# A nanobody interface on the head-tail connector protein of Phascolarctobacterium succinatutens

The starting design is a 122-residue nanobody (VHH) that sits across a helical surface and the nearby loops of its target, the head-tail connector protein of Phascolarctobacterium succinatutens. All structures and binding outcomes described here come from computation, not from experiment.

Target sequence: MDELLAEVKLYLRLDGDIEDTLLTGMIKAAKQYLISASGKTKTADGKDIIDDELAKLGIKMLVSHWYDHRGTEWLGSGKTPAEIGYSFKVILAHITSSGDYIC

Starting nanobody: AVQLQASGGGFVQPGGSLRLSCAASGFTSSIQVMGWFRQAPGKEREFVSYIMLSDGITYYEDSVKGRFTISRDNSKNTVYLQMNSLRAEDTATYYCAAGDFPSTDESYYLYWGQGTQVTVSS

Here is the predicted structure of the unmutated complex.
Amino acid sequence: MDELLAEVKLYLRLDGDIEDTLLTGMIKAAKQYLISASGKTKTADGKDIIDDELAKLGIKMLVSHWYDHRGTEWLGSGKTPAEIGYSFKVILAHITSSGDYIC
Amino acid sequence: AVQLQASGGGFVQPGGSLRLSCAASGFTSSIQVMGWFRQAPGKEREFVSYIMLSDGITYYEDSVKGRFTISRDNSKNTVYLQMNSLRAEDTATYYCAAGDFPSTDESYYLYWGQGTQVTVSS
Repeated sequence: MDELLAEVKLYLRLDGDIEDTLLTGMIKAAKQYLISASGKTKTADGKDIIDDELAKLGIKMLVSHWYDHRGTEWLGSGKTPAEIGYSFKVILAHITSSGDYIC
Repeated sequence: AVQLQASGGGFVQPGGSLRLSCAASGFTSSIQVMGWFRQAPGKEREFVSYIMLSDGITYYEDSVKGRFTISRDNSKNTVYLQMNSLRAEDTATYYCAAGDFPSTDESYYLYWGQGTQVTVSS
């Protein structure tokens, strides 16, 4: 049983297992995005970043962002991609710059 | 609907370079990522690279990292794949794709170009 999948489903207020394959794919994508954007794979004490509570919150925010916006047009005449929220950007900046995270 | 047109393929000797282009039309803002996949004869289609349209974050399959560079123009309507130090194993049909979240799994990409052939032969 994937604990992070269960946490993501709770974060999204989803019941049942119908979208588990999609959500698992989004979680994988979110982990990869976080590693690519931050340059970090572990906490300073050696834990995988996916076990870090702040990193998991970032993953939930990414998955929520993509889940809520998949297959939809955005508002207005400016047809630009939906931007991730400010709270995620703060988390990413912290993970990127903090000595609590390493390659 | 989004339409993708891949171009720039050709015949090249090992060690050579090619630049592929993928022009997007159809004017949808739902697309968050564009990327490249390739399929060699007799093999499954495999991930090559993607670029996030919102912030330019890139990701590469290990065998092309350091040799291939994905980029996009200022208008954000065209994505490029600069392929350097080409090898025989890079011979494939290259497909550009677009989706609403980044993935290395082709099944999550919603829109696909027809592909452009790259042949690397001594």

Residues are numbered sequentially along each chain, without an antibody numbering scheme.

In the binder's CDR3, Phe101 lies against target Leu22, Met26, Ala29 and Trp66, and Pro102 also rests on that tryptophan. Binder Tyr108 covers target Leu22 and Gly25 and hydrogen-bonds to the backbone of Thr21. Binder Asp100 lies along target Arg70 and hydrogen-bonds to the backbone of Gly71.

CDR2 gathers Met52, Asp55 and Ile57 around target Tyr33, with Ile57 also reaching target Ala37, while binder Tyr59 hydrogen-bonds to target Gln32. In CDR1, Ser29 and Ser30 meet the target's loop residues Trp74 and Thr72, respectively.

## CDR3 on the helical surface

The Pro102Met variant comes out far behind the starting design, which is the initial baseline, in the prediction. Proline rests on target Trp66, whereas with methionine the binder cannot be placed with confidence. Proline offers a compact ring to an aromatic face and restricts its own backbone, and a long, flexible side chain probably gives up both advantages.

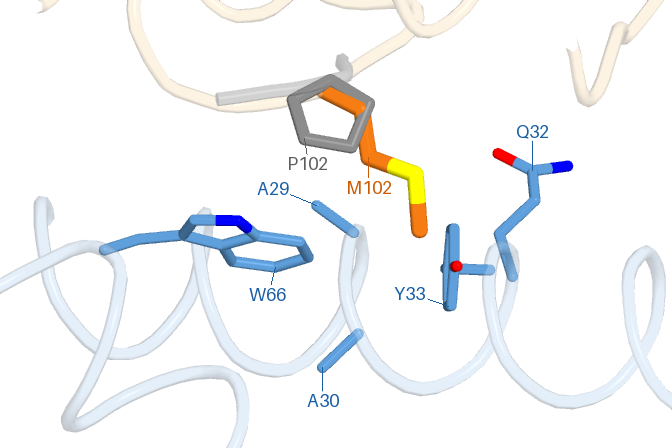
Pro102Met laid onto the earlier design's pose, with the old side chain in gray, the new one in orange, and target Ala29, Ala30, Gln32, Tyr33 and Trp66 in blue. Here and below, any dashes link polar atoms that lie close in one sampled model; a bond that most other predictions lack is treated as absent in the text.

Pro102Val also leaves the design far behind in the prediction. Valine is nonpolar and close to proline in size, yet the contact with target Trp66 gives way to an uncertain pose. Excess length therefore cannot explain both results, which suggests that the ring itself, or the loop shape it imposes, is what matters.

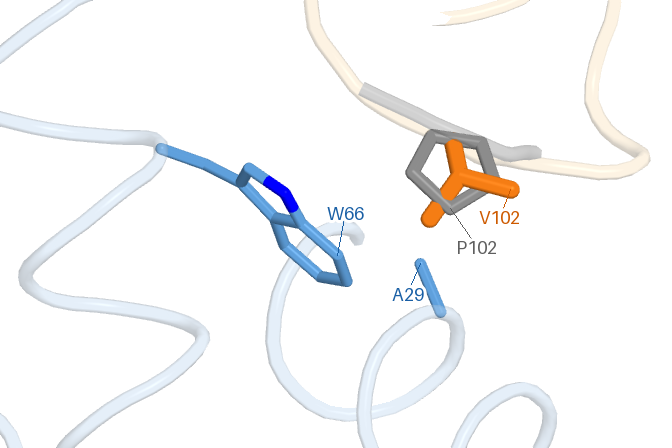
Pro102Val laid onto the earlier design's pose, beside target Ala29 and Trp66.

With Tyr108Leu, the prediction puts the variant behind the baseline. Tyrosine spans target Leu22 and Gly25 and bonds to the Thr21 backbone, while the leucine variant has no reliable placement. A glycine leaves a shallow, open spot on a helix, and a flat ring may cover it better than a branched side chain does.

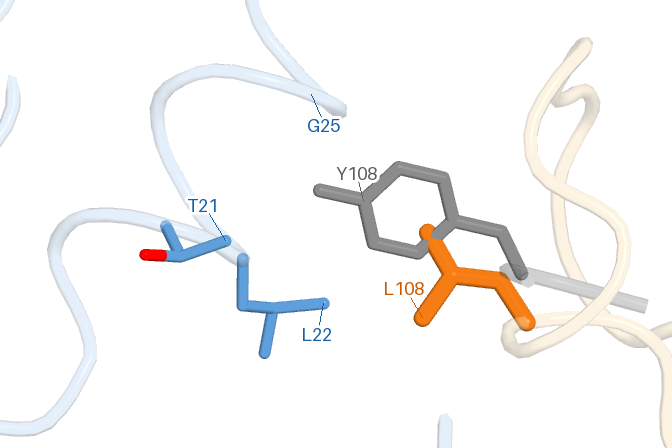
Tyr108Leu beside target Thr21, Leu22 and Gly25.

Thr104His comes out far behind in the prediction. The threonine has no consistent contact with the target, and the histidine variant gives no dependable pose, so the contacts do not explain the loss. A larger ring may be hard to accommodate in this part of CDR3.

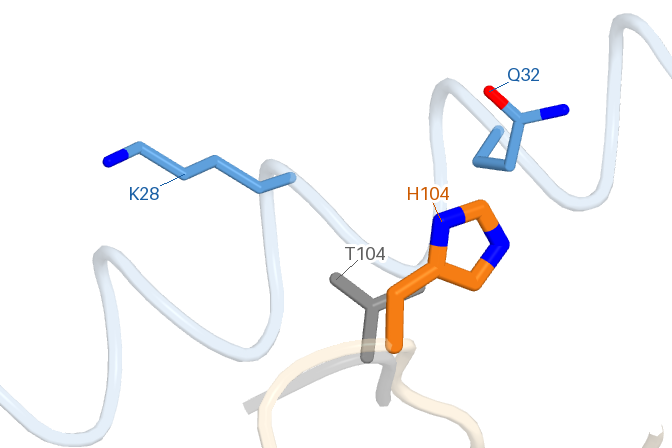
Thr104His with target Lys28 and Gln32.

## The aromatic contacts and their polar borders

Leu53Phe and Phe101Ser, made together, fall far behind in the prediction. In the baseline, Leu53 only grazes target Pro81, while Phe101 sits among target Leu22, Met26, Ala29 and Trp66. The variant's position on the target is unresolved. Taking a large ring out of that nonpolar patch is the likelier cause, but neither change is tested alone.

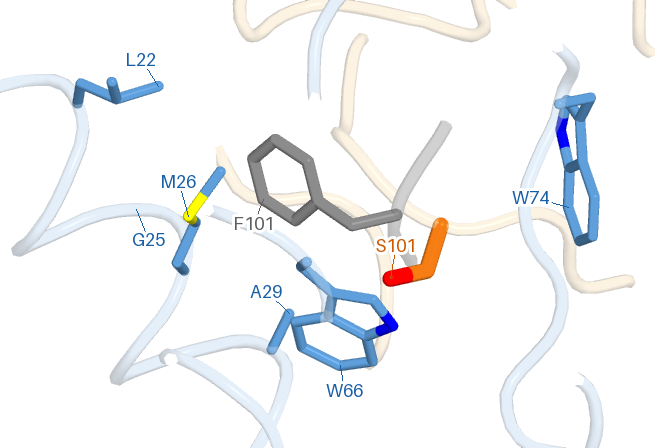
Phe101Ser with target Leu22, Gly25, Met26, Ala29, Trp66 and Trp74.

The prediction places Asp55Val far behind the baseline. Aspartate both leans on target Tyr33 and hydrogen-bonds to it, and no trustworthy pose emerges with valine. A carboxylate is a good partner for a tyrosine hydroxyl, so the loss plausibly reflects a side chain that can no longer accept that bond.

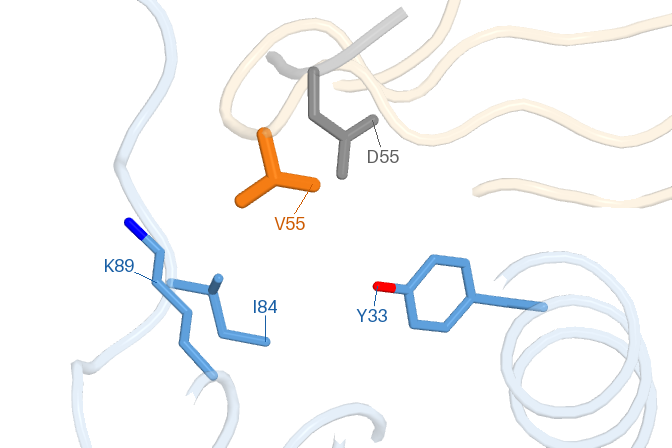
Asp55Val with target Tyr33, Ile84 and Lys89.

Tyr59Glu comes out behind in the prediction. Tyrosine gives target Gln32 a hydrogen bond and a surface to lie against, whereas the glutamate variant cannot be positioned reliably. Glutamate can also hydrogen-bond to glutamine, so polarity alone seems insufficient, and the ring's breadth or reach may count.

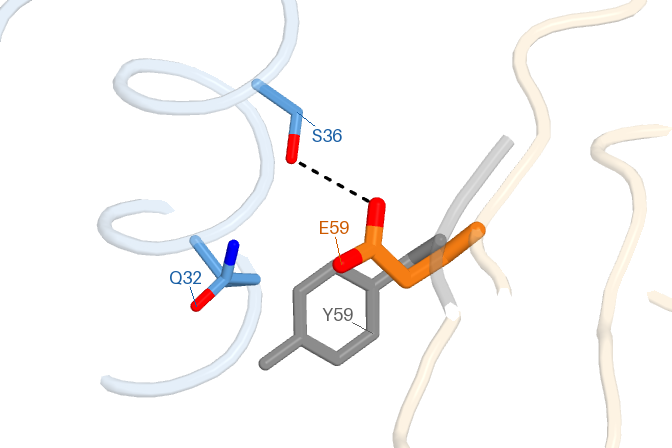
Tyr59Glu beside target Gln32 and Ser36.

For Asp100Trp, the predicted result is far behind the baseline. Aspartate lies along target Arg70 and bonds to the Gly71 backbone, but with tryptophan the arrangement of the complex is uncertain. The bulky indole may crowd this site where helix meets loop, in addition to removing the polar contact.

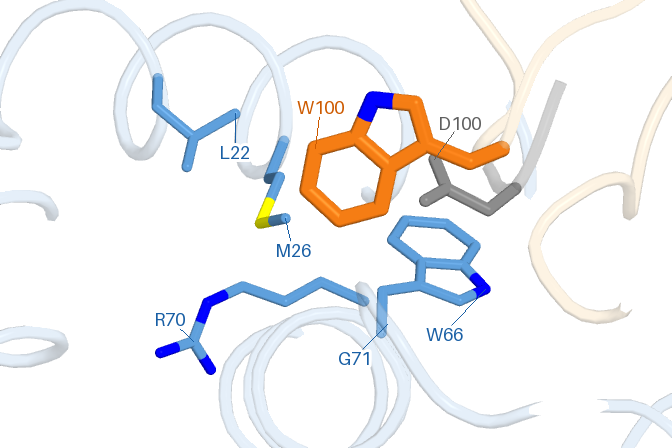
Asp100Trp with target Leu22, Met26, Trp66, Arg70 and Gly71.

## The rim of the interface

Ile31Leu comes out level with the baseline in the prediction. Both isomers only brush target Pro81, which fits a peripheral position that accepts either shape. Elsewhere, the hydrogen bond from binder Tyr59 to target Gln32 disappears without an evident net cost. The change is not kept, and the starting design remains the baseline.

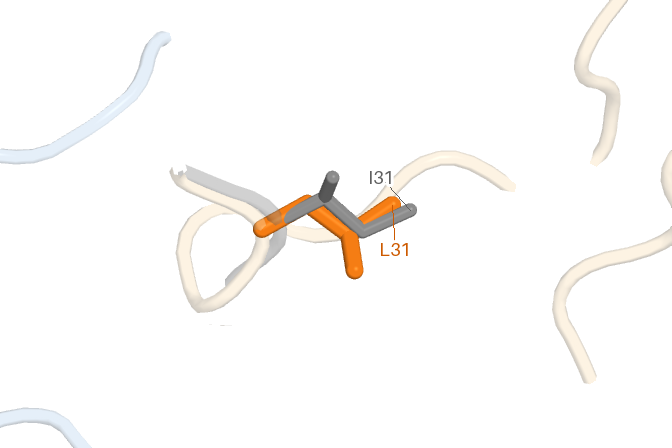
Ile31Leu, with no target residue close enough to be drawn.

Ser107Glu comes out ahead in the prediction and becomes the new baseline. Neither serine nor glutamate holds a lasting contact with the target, so no direct interaction explains the gain. Binder Pro102, however, now rests against target Ala29. The change may act indirectly, by adjusting how CDR3 sits on the helix.

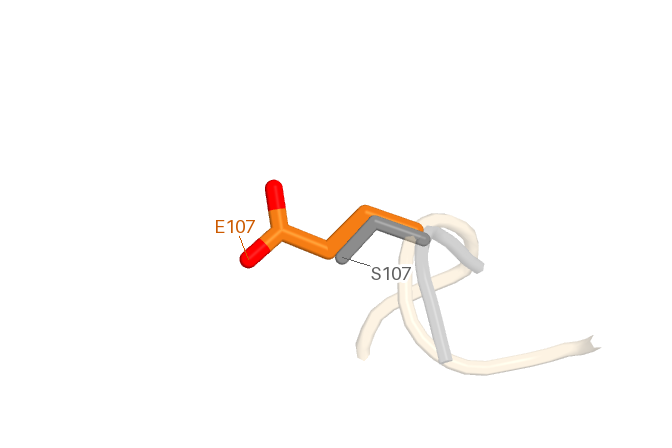
Ser107Glu, which has no target residue near enough to show.

Adding Tyr108Phe moves the design ahead in the prediction, and the change is carried forward with Glu107. In the baseline, tyrosine bonds to the backbone of target Thr21 and contacts Leu22. Phenylalanine gives up that bond and lies against target Thr21, Leu22 and Gly25. Taken with the leucine result, this suggests that the aromatic ring is the useful part, and that it settles more closely on the helix without its hydroxyl.

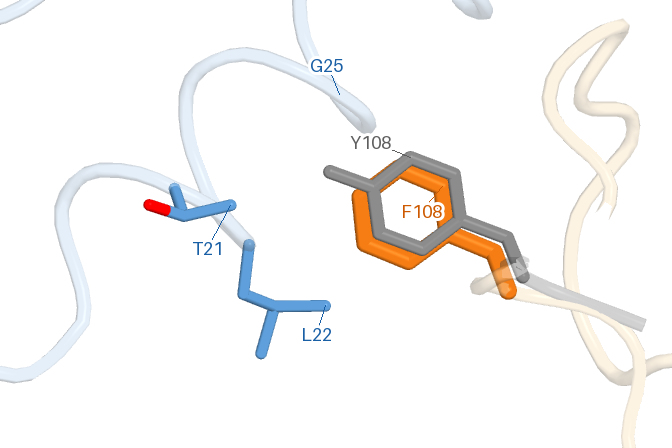
Tyr108Phe beside target Thr21, Leu22 and Gly25.

Thr104His, repeated on this newer baseline, again comes out far behind in the prediction. Here threonine makes only glancing contact with target Lys28, while histidine lies against target Gln32 and hydrogen-bonds to it. These added contacts do not account for the outcome. They may come at a cost to the shape of CDR3, which would fit the loss in both backgrounds.

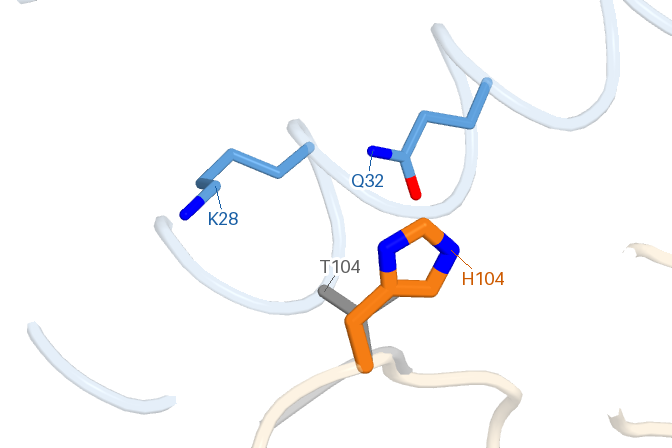
Thr104His shown with target Lys28 and Gln32.

With Ser54Phe, the prediction is essentially unchanged. Serine has no regular partner on the target, and phenylalanine reaches target Pro81. Aromatic rings often pair well with proline, but this contact with a loop at the edge of the site apparently brings no net benefit. The baseline keeps Ser54.

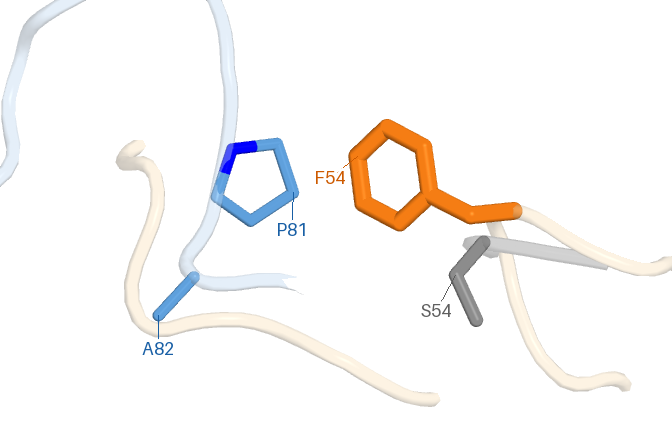
Ser54Phe beside target Pro81 and Ala82.

## The CDR loops across the helices and neighboring loops

The pair Asp100Ser and Phe101Pro comes out far behind in the prediction. Beforehand, Asp100 lies along target Arg70, and Phe101 contacts target Leu22, Gly25, Met26, Ala29 and Trp66. Afterward, the binder has no well-defined placement. Proline removes the aromatic ring and may also bend the loop unfavorably. Both variants that replace Phe101 fare badly, although each carries a second change that could contribute.

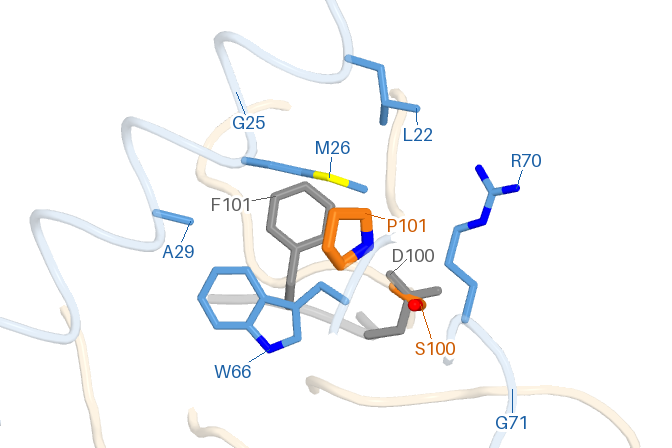
Phe101Pro and Asp100Ser with target Leu22, Gly25, Met26, Ala29, Trp66, Arg70 and Gly71.

Val33Ala and Thr58His together come out ahead in the prediction, and both join the baseline. Binder position 33 has no persistent target contact with either side chain, and position 58 only skims target Ser36 before and after. The differences appear elsewhere in CDR2, where Met52 gains contact with target Ile84 and Leu53 settles onto target Pro81. A subtle reseating of that loop could explain the gain, but it cannot be assigned to either change alone.

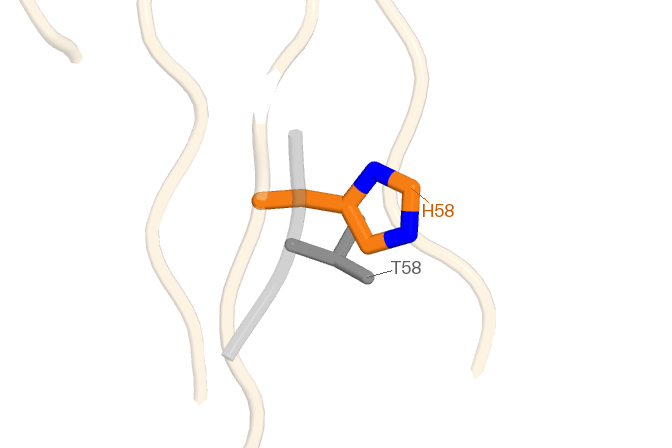
Thr58His, with no target residue within drawing distance.

Asp100Pro draws level with this baseline in the prediction and is not adopted. Aspartate's contact with target Arg70 and its bond to the Gly71 backbone give way to faint contacts with Trp66 and Arg70. Binder Met52 also loses target Ile84. Meanwhile, binder Val2 meets target Trp74, and binder Phe27 forms backbone-to-backbone hydrogen bonds with target Leu75 and Gly76. These gains may offset the losses. Since aspartate proves replaceable here, bulk becomes the likelier reason for the earlier tryptophan result.

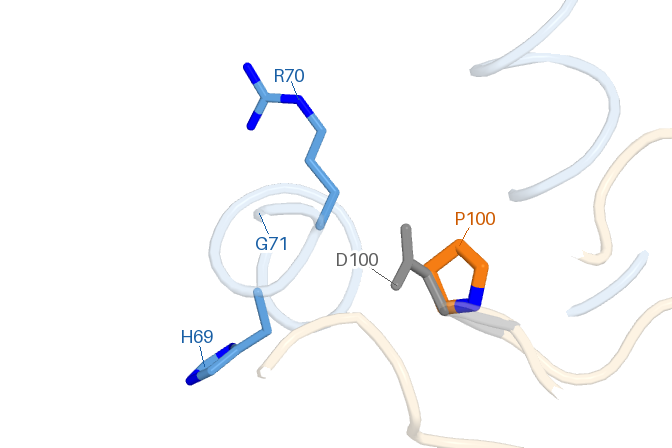
Asp100Pro beside target His69, Arg70 and Gly71.

Glu107Pro is neither ahead nor behind in the prediction, so Glu107 stays. Glutamate just reaches target Thr21 in this baseline, while proline makes no sustained contact, and binder Met52 picks up target Trp66. That an uncharged residue does about as well suggests that the earlier gain at this position does not depend on a specific charge pair.

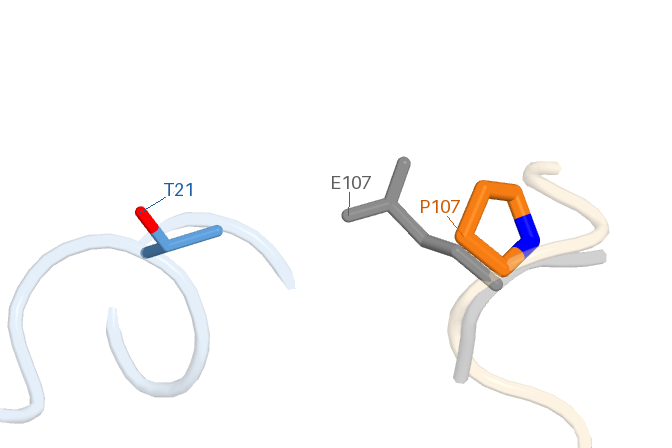
Glu107Pro with target Thr21.

Combining Asp55Gly with Phe108Gly puts the variant far behind in the prediction. Position 55 loses its hydrogen bond and packing with target Tyr33 and merely grazes target Glu83. Position 108 no longer covers target Thr21, Leu22 and Gly25.

The pose also shifts. Binder Met52 leaves target Tyr33 and Ile84, and binder Ile57 leaves target Ala37, while binder Ser29 moves against target Gly71 and forms backbone hydrogen bonds with it and Thr72. Stripping side chains from separate parts of the helical contact probably lets the binder slide, although the share of each change is unknown.

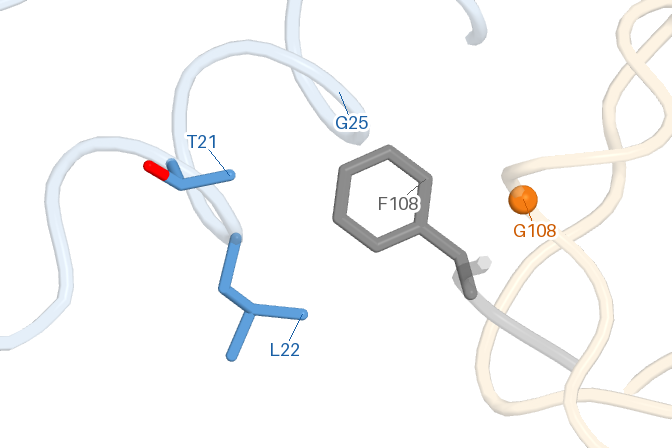
Phe108Gly with target Thr21, Leu22 and Gly25.

Thr28Ser comes out even with the baseline in the prediction and is not retained. Threonine has no stable contact, and serine lightly brushes target Thr72, Glu73, Trp74 and Leu75. Removing a methyl group at this margin of CDR1 seems to matter little.

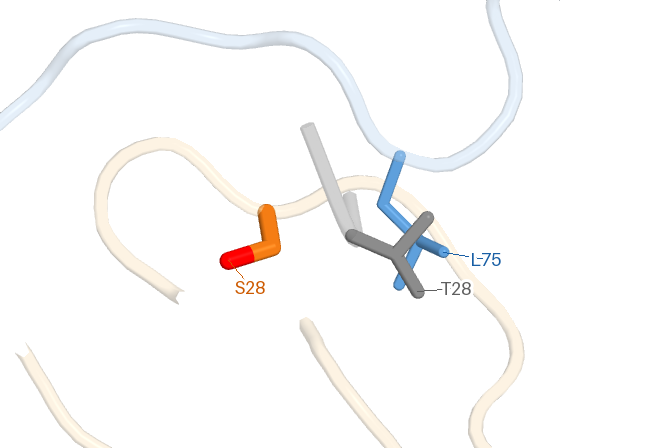
Thr28Ser near target Leu75, with the old binder laid onto the new pose.

## The whole interface

The best design overall carries Val33Ala, Thr58His, Ser107Glu and Tyr108Phe. It comes out far ahead of the starting design in the prediction, and its interface is modelled with confidence.

Final nanobody: AVQLQASGGGFVQPGGSLRLSCAASGFTSSIQAMGWFRQAPGKEREFVSYIMLSDGIHYYEDSVKGRFTISRDNSKNTVYLQMNSLRAEDTATYYCAAGDFPSTDEEFYLYWGQGTQVTVSS

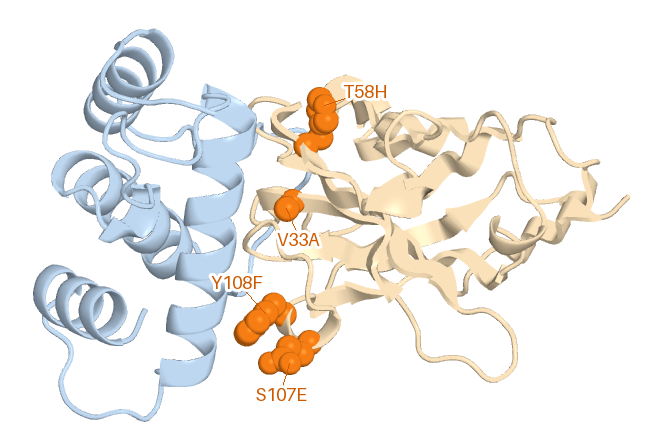
The whole final complex, with the target in pale blue, the binder in pale orange and the side chains that differ from the start as orange spheres.

The predictions favor a CDR3 that covers the target's nonpolar helical surface with rings. Binder Phe101 occupies the patch formed by target Leu22, Gly25, Met26, Ala29 and Trp66, though its importance is inferred from contacts and paired changes. Next to it, proline at position 102 suits target Trp66 far better than methionine or valine. At position 108, over target Thr21, Leu22 and Gly25, phenylalanine is preferred to tyrosine, and tyrosine to leucine.

In CDR2, the favored design surrounds target Tyr33 with the nonpolar Met52 and Ile57 and a hydrogen-bond acceptor, Asp55. Met52 and Leu53 extend the contact to target Ile84 and Pro81, respectively, and Tyr59 offers target Gln32 both a ring and a hydrogen bond. Acidic CDR3 residues meet the target's basic ones: Asp100 lies along target Arg70, although proline does about as well, and Asp105, never varied, forms a modelled salt bridge with target Lys28.

The predictions argue against tryptophan at binder position 100, histidine at 104, valine at 55 and glutamate at 59, and against removing the rings at 101, 102 or 108. Positions 28, 31 and 54 tolerate the changes tried without benefit. The favored approach is to preserve the central rings and the polar partners of target Gln32 and Tyr33, and to explore supporting binder positions, such as 107 or the pair 33 and 58, where gains appear to come through the seating of the loops.